Nanobody variants against a DUF559 domain-containing protein

Target, a DUF559 domain-containing protein from Sphingomonadales: MSLPEVLLRQELRKKAAGARFRRQHPMGPYILDFYCAEAKLVIEVDGISHDMGDRAERDEARDAWLKEQGLKVHRISAKDVLRDPVAVADSIRRLCEERG

Starting nanobody, numbered sequentially along the chain: AVQLQASGGGFVQPGGSLRLSCAASGFTSLIKATGWFRQAPGKEREFVSAINWNDGTTYYADSVKGRFTISRDNSKNTVYLQMNSLRAEDTATYYCAATLISPTDPRGPNNYAYWGQGTQVTVSS

Here is the predicted structure of the unmutated complex.
Amino acid sequence: MSLPEVLLRQELRKKAAGARFRRQHPMGPYILDFYCAEAKLVIEVDGISHDMGDRAERDEARDAWLKEQGLKVHRISAKDVLRDPVAVADSIRRLCEERG
Amino acid sequence: AVQLQASGGGFVQPGGSLRLSCAASGFTSLIKATGWFRQAPGKEREFVSAINWNDGTTYYADSVKGRFTISRDNSKNTVYLQMNSLRAEDTATYYCAATLISPTDPRGPNNYAYWGQGTQVTVSS
């Protein structure tokens, strides 16, 4: 896991009031960065070192497939996680409370 | 956390105008979008307008297009909703909402993590 993902995981554990996030969760043809089954929520961290060439097209197909499975997908910048992982985790927790 | 304060509501006659404000504090540098929603008594909350903070893209419900204009003042972390040509059916409590995560659909209320308390808009003769 990258540093942004480690920081986010640590914060999500502190603030998960009844919601659990699974990391690197396999689902169909994809591996999800963070997945909460209770809220049907997928959180994807957009890393700084990614190959950005065709990522937009891959993300659209991935998001469409996940939506067909009844999942809500939210994408987060790695820079935002590094800037303030507490705030990002707080935002995610609030989204989970609305769905669960 | 992000705190939002909606203001600018009031009583106005049909055809009149109001400008709502949504002032943000807290993690404001991480805000990706602000949306306006409204709810009349006995009805479901409905989307009104949204603005993307990164590229300035604006979104409007069909019922308000051409009458309402959303804008943002970056220096004050404040989003405005200019409401013109108001009608009785615009009467509602107006809520602003913010998200720190780029929404795939800015119209959906479930994409917003932070909500203001709301400001009452009443349009009556």
């Amino acid at each position: 896991m990258s540093l942004p993902e480690v920081l986010l995981r640590q914060e999500l554990r502190k603030k998960a009031a009844g919601a659990r996030f699974r990391r690197q969760h396999p689902m169909g043809p994809y591996i999800l960065d963070f997945y909460c089954a209770e809220a049907k929520l997928v959180i994807e961290v957009d890393g700084i070192s990614h190959d950005m060439g065709d990522r937009a097209e891959r993300d659209e197909a991935r998001d469409a497939w996940l939506k067909e499975q009844g999942l809500k997908v939210h994408r987060i910048s790695a820079k935002d996680v590094l800037r303030d992982p507490v705030a990002v985790a707080d935002s995610i927790r609030r989204l989970c409370e609305e769905r669960g | 956390a992000v705190q939002l304060q909606a203001s600018g509501g009031g009583f106005v006659q049909p055809g009149g105008s109001l400008r709502l404000s949504c002032a943000a504090s807290g993690f404001t540098s991480l805000i990706k979008a602000t949306g306006w929603f409204r709810q009349a008594p006995g009805k479901e909350r409905e989307f009104v307008s949204a603005i993307n903070w990164n590229d300035g893209t604006t979104y409007y419900a069909d019922s308000v297009k051409g009458r309402f204009t959303i804008s943002r003042d970056n220096s004050k972390n404040t989003v405005y909703l200019q409401m013109n040509s108001l009608r009785a059916e615009d009467t509602a409590t107006y809520y602003c909402a913010a998200t720190l995560i780029s929404p795939t659909d800015p119209r959906g209320p479930n994409n917003y993590a932070y909500w203001g308390q709301g400001t009452q808009v009443t349009v009556s003769s």

All structures and binding outcomes here were predicted by computer, not measured.

Step 1. Following I101→L in the binder's CDR3, the complex showed improved predicted binding. Isoleucine had rested against H74 and I76 on a target strand. Leucine kept both and also reached target I43 and I92, suggesting that its shape fitted this largely hydrophobic patch between strands and helix better. Nearby, binder S102 gained a backbone hydrogen bond with target R75, while binder P103 and T104 settled against target H74 and D63, respectively. This variant became the incumbent.

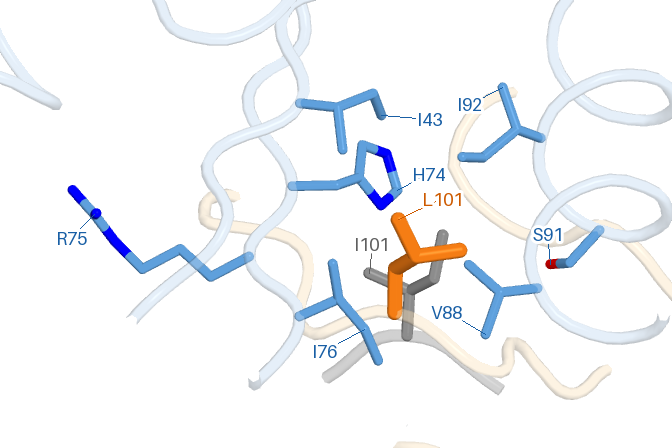
I101→L near target I43, H74, I76 and I92, with the old side chain gray, the new one orange and target residues blue. Dashes in these pictures mark polar contacts in a single prediction; only those that persist from model to model count as bonds in the text.

Step 2. Versus the incumbent, the K32→V variant was predicted to bind about equally well. The CDR1 lysine had formed a salt bridge with target D80, whereas valine made no lasting contact. The bridge therefore seemed to contribute little, as is common for charge pairs exposed to water. K32 stayed.

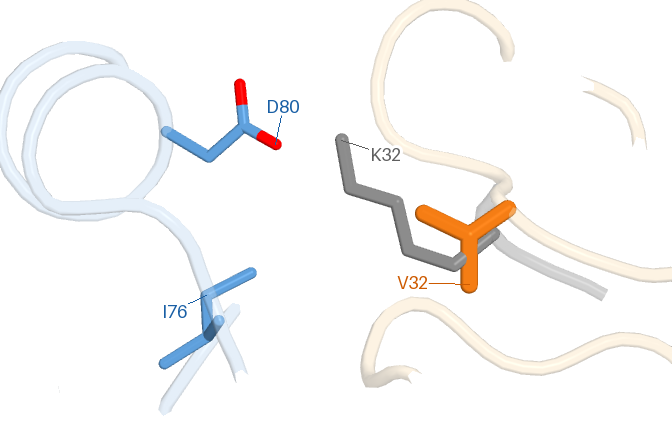
K32→V beside target I76 and D80.

Step 3. Introducing N110→R into CDR3 left the binder's computed affinity essentially unchanged. Asparagine had lain against target R99, while arginine put its positive charge near target K72. Any repulsion was apparently mild, perhaps because both long side chains could move. The edit was not kept.

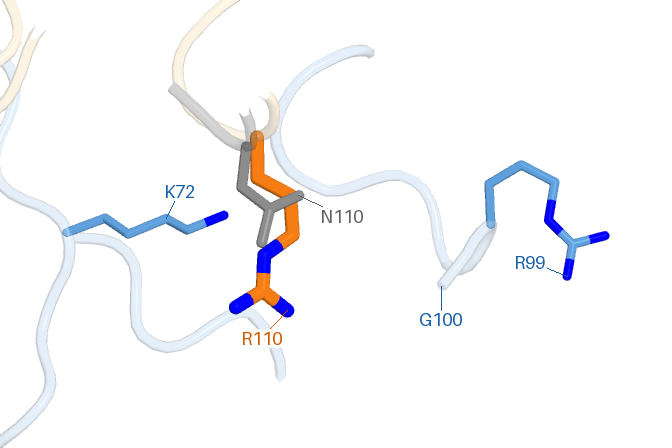
N110→R with target K72, R99 and G100.

Step 4. Following Y112→S in CDR3, the complex showed severely impaired predicted binding. Tyrosine had only grazed target L95, yet the serine variant could not be placed on the target with confidence. So slight a contact did not explain the loss; the aromatic ring may instead have supported the shape of CDR3. The incumbent stood.

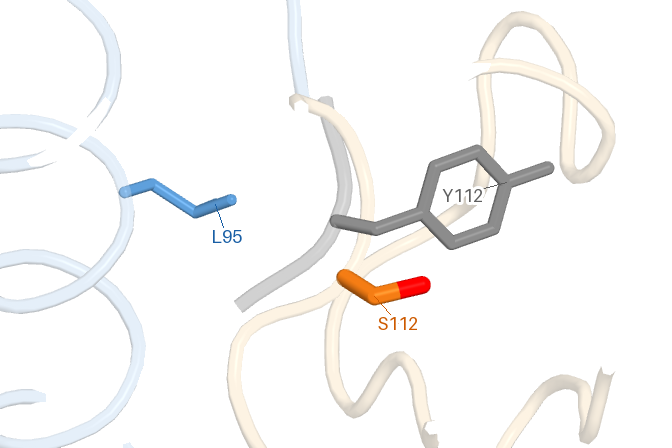
Y112→S next to target L95.

Step 5. The S29→T variant was modelled as about as good a binder as the incumbent. Serine and threonine alike only brushed target R83 from this CDR1 position, so the added methyl group presumably had little to engage. S29 was retained.

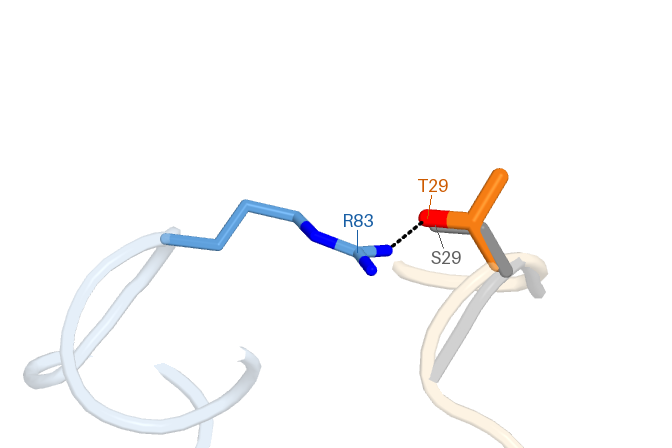
S29→T next to target R83.

Step 6. Introducing S102→T into CDR3 increased predicted affinity. The backbone hydrogen bond with target R75 persisted, although packing against that residue was lost. Elsewhere, binder L30 came against target D84, and the backbone of binder L100 gained a hydrogen bond to target S91. Threonine's branched side chain favors an extended backbone, which may have steadied the loop along the target strand. The edit joined L101 in the incumbent.

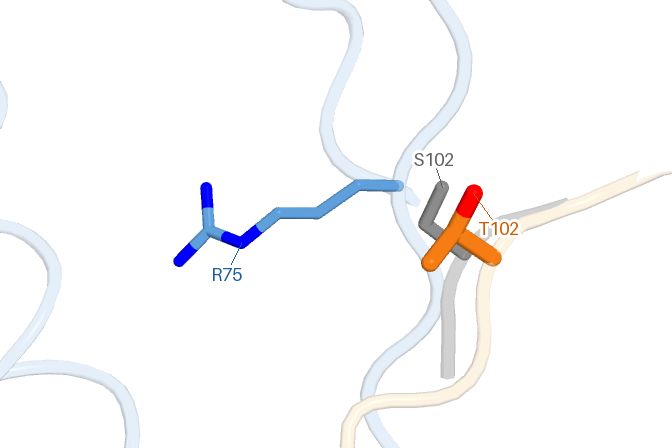
S102→T alongside target R75.

Step 7. Following L101→D + N110→L, modelled binding was greatly impaired. Binder L101 had nestled among target I43, H74, I76 and I92, while binder N110 had only skimmed target K72, L95 and R99. The variant had no reliable bound arrangement. Burying a carboxylate in the hydrophobic patch seemed the likelier cause, though the edits were not tested separately. Neither was kept.

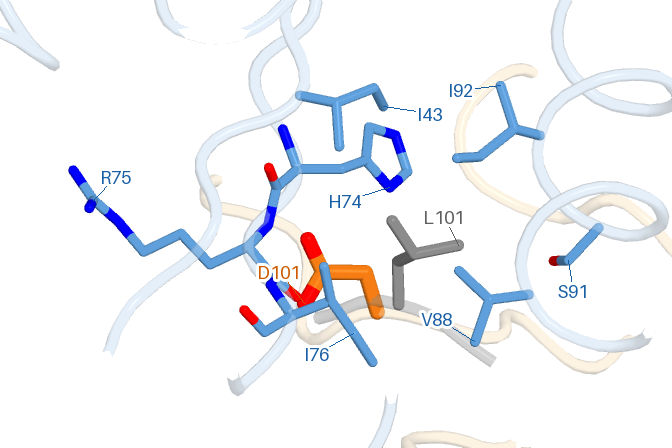
L101→D among target I43, H74, I76 and I92, with the variant laid onto the earlier design's pose.

Step 8. Versus the incumbent, the Y114→Q variant was predicted to be much the weaker binder. This CDR3 tyrosine had lain against S91 and R94 on a target helix, hydrogen bonding to D90 and the S91 backbone. With glutamine, the binder's placement became uncertain. Glutamine could offer hydrogen bonds, but probably lacked the ring's reach and broad packing surface. Y114 stayed.

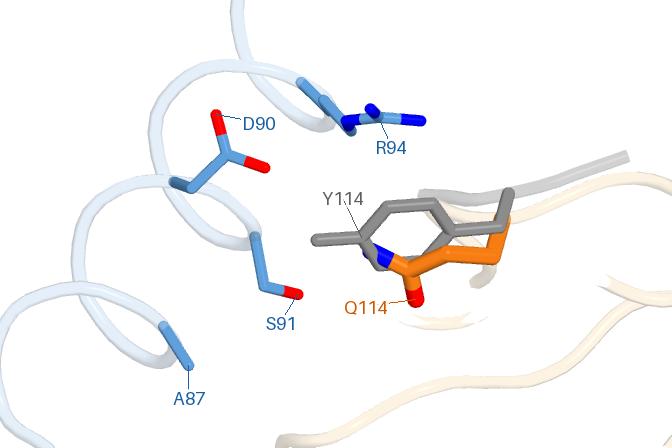
Y114→Q against target A87, D90, S91 and R94.

Step 9. Introducing L100→E into CDR3 sharply decreased computed affinity. Leucine had covered target A87 and S91 on the same helix, with its backbone bonded to S91. No dependable complex emerged with glutamate. A charge was probably costly to bury against these small, neutral residues, and the edit was dropped.

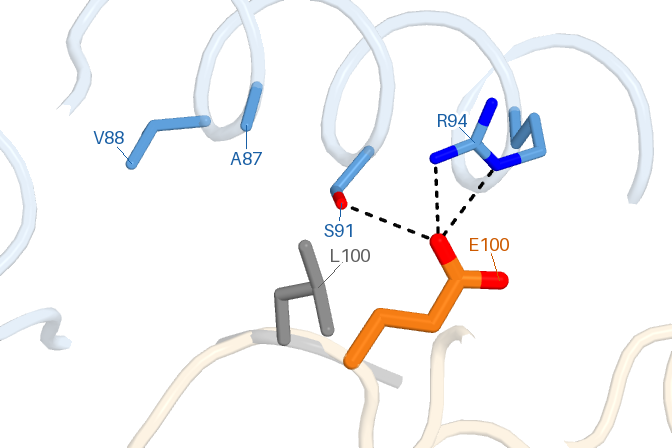
L100→E near target A87, V88, S91 and R94.

Step 10. Following T99→Q + Y112→M in CDR3, the complex showed far poorer predicted binding. Binder T99 had made only glancing contact with target S91 and L95, and binder Y112 with L95, but the variant found no convincing position on the target. Those contacts did not account for the result. Given step 4, losing the tyrosine may have been enough, which left glutamine's effect unknown. The incumbent was unchanged.

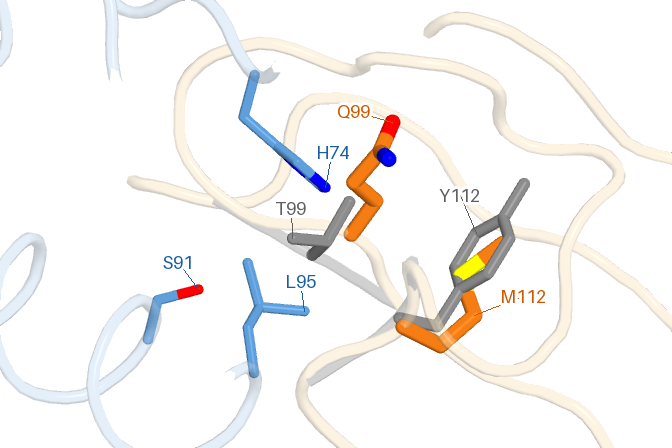
T99→Q + Y112→M near target H74, S91 and L95, with the variant overlaid on the earlier design's pose.

Step 11. Versus the incumbent, the T99→N + T104→S variant was predicted to be much the stronger binder. Where T99 had scarcely met the target, asparagine hydrogen bonded to target H74 and S91, linking strand and helix. Binder S104 preserved threonine's packing on target V73 and its hydrogen bonds to that backbone, and added packing on target D63. Binder D105 also gained a salt bridge with target K67. The amide's reach and serine's smaller size could both have helped, so neither edit earned sole credit. Both entered the incumbent.

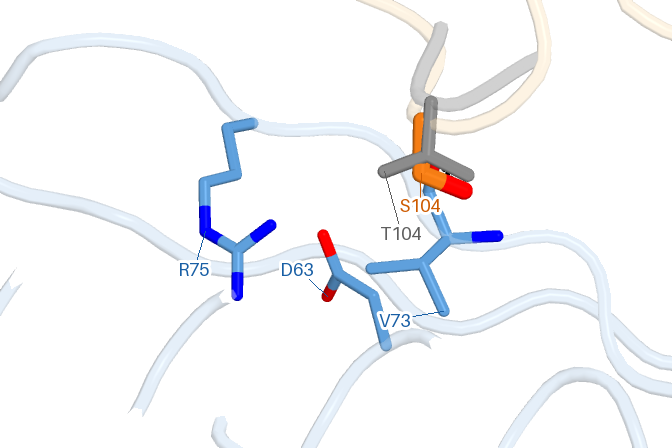
T104→S with target D63, V73 and R75.

Step 12. Introducing P103→Q into CDR3 decreased the binder's expected affinity. Proline and glutamine both leaned on target H74, so the contacts offered no explanation. Proline's ring may have restrained the loop in a shape suited to the target strand. P103 was kept.

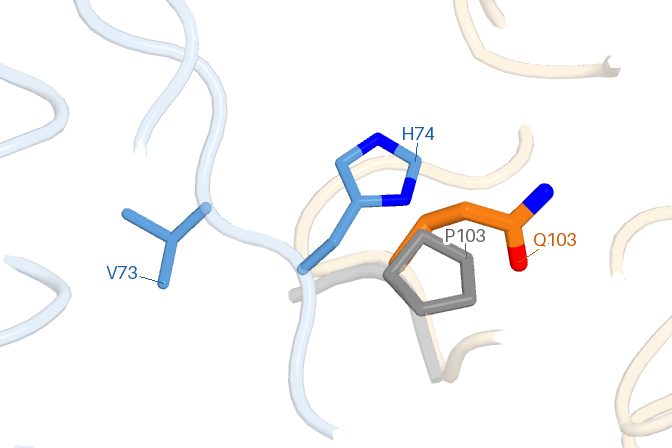
P103→Q beside target V73 and H74.

Step 13. Following L101→A, the complex showed impaired modelled binding. Leucine had contacted target I43, H74, R75, I76, V88 and I92, of which alanine retained only H74 and I76. Binder L30 also left target D84, and binder N99 and L100 lost their hydrogen bonds to target S91. Underfilling the hydrophobic patch apparently loosened the surrounding interface too. L101 remained.

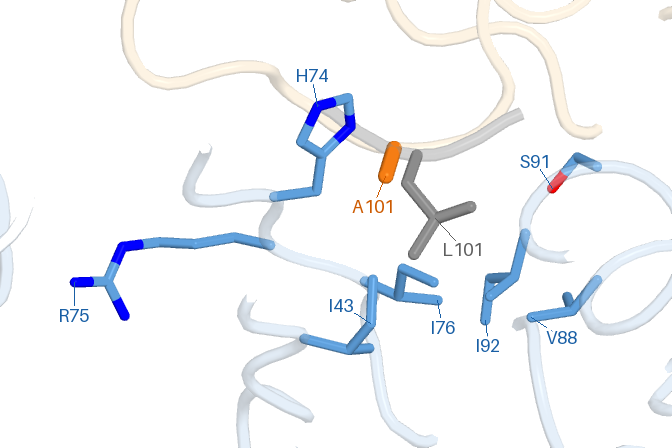
L101→A among target I43, H74, I76, V88 and I92.

Step 14. Against the incumbent, the Y112→R variant was computed to be a far weaker binder. Tyrosine's contact with target L95 had again been marginal, and the arginine variant gave no trustworthy binding geometry. Since a long, charged side chain fared like the small serine of step 4, a structural need for the ring seemed more plausible than the loss of a target contact. The edit was discarded.

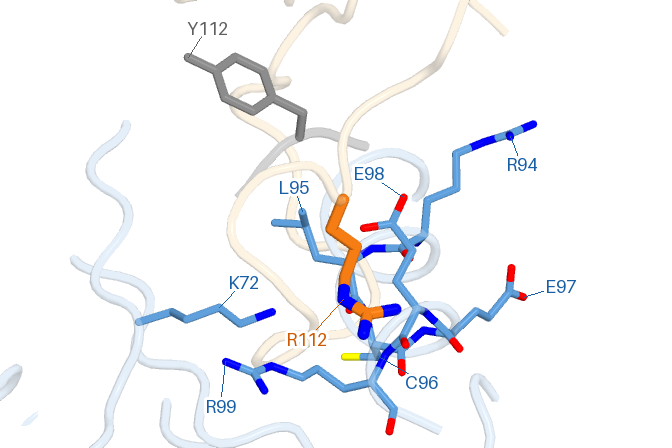
Y112→R near target K72, R94, L95 and R99, with the variant superimposed on the earlier design's pose.

Step 15. Introducing Y112→D + Y114→S greatly decreased predicted affinity. The pair removed both the ring that brushed target L95 and the ring that engaged target D90, S91 and R94, leaving the binding mode unresolved. Both binder positions had been sensitive to single edits, so either could have driven the loss. The incumbent kept its tyrosines.

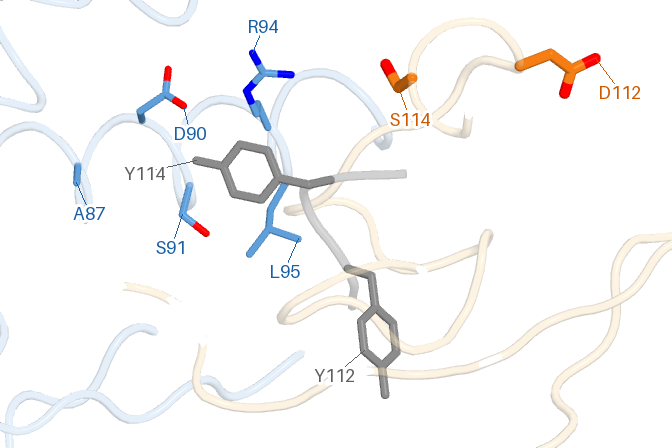
Y112→D + Y114→S near target D90, S91, R94 and L95, with the variant laid onto the earlier design's pose.

Step 16. Following N99→T + T102→S, the complex showed much poorer predicted binding. Binder T99 lost asparagine's hydrogen bonds to target H74 and S91 and only grazed S91 and L95. Binder S102 kept the backbone bond with target R75 and regained packing there. The drop was larger than the gain from T102 alone in step 6, suggesting that N99 mattered, although no step changed it alone. Neither reversion was adopted.

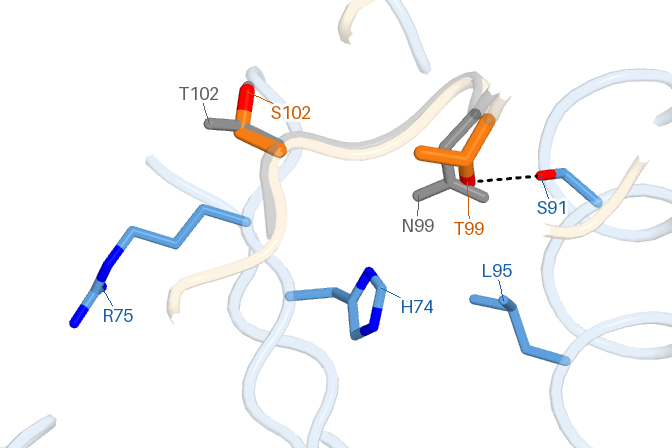
N99→T + T102→S with target H74, R75, S91 and L95.

The best design overall was the incumbent from step 11, carrying T99→N + I101→L + S102→T + T104→S. It was predicted to bind far better than the start, with a confidently modelled interface.

Final nanobody: AVQLQASGGGFVQPGGSLRLSCAASGFTSLIKATGWFRQAPGKEREFVSAINWNDGTTYYADSVKGRFTISRDNSKNTVYLQMNSLRAEDTATYYCAANLLTPSDPRGPNNYAYWGQGTQVTVSS

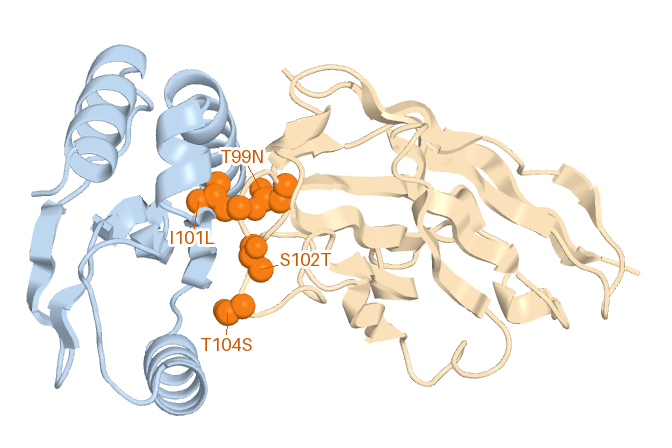
The whole final complex, with the target pale blue, the binder pale orange and the side chains that differ from the start as orange spheres.

For this target, the predictions favored a CDR3 that spanned the V73–I76 strand and the A87–L95 helix. Binder position 101 anchored it between them, with leucine preferred to isoleucine or alanine. Along the strand, they favored threonine at 102 and proline at 103, with the backbones of 102 and 104 bonded to target R75 and V73. A bridging asparagine at 99 and a small serine at 104 were favored as a pair. The helix called for a hydrophobic leucine at binder 100 and a tyrosine at 114 that could both pack and hydrogen bond, while tyrosine at 112 mattered despite its slight contact. Binder positions 29, 32 and 110 tolerated the edits tried, without gain. The predictions argued against an acidic residue at 100 and probably 101, a small side chain at 101, glutamine at 103, and the loss of either Y112 or Y114.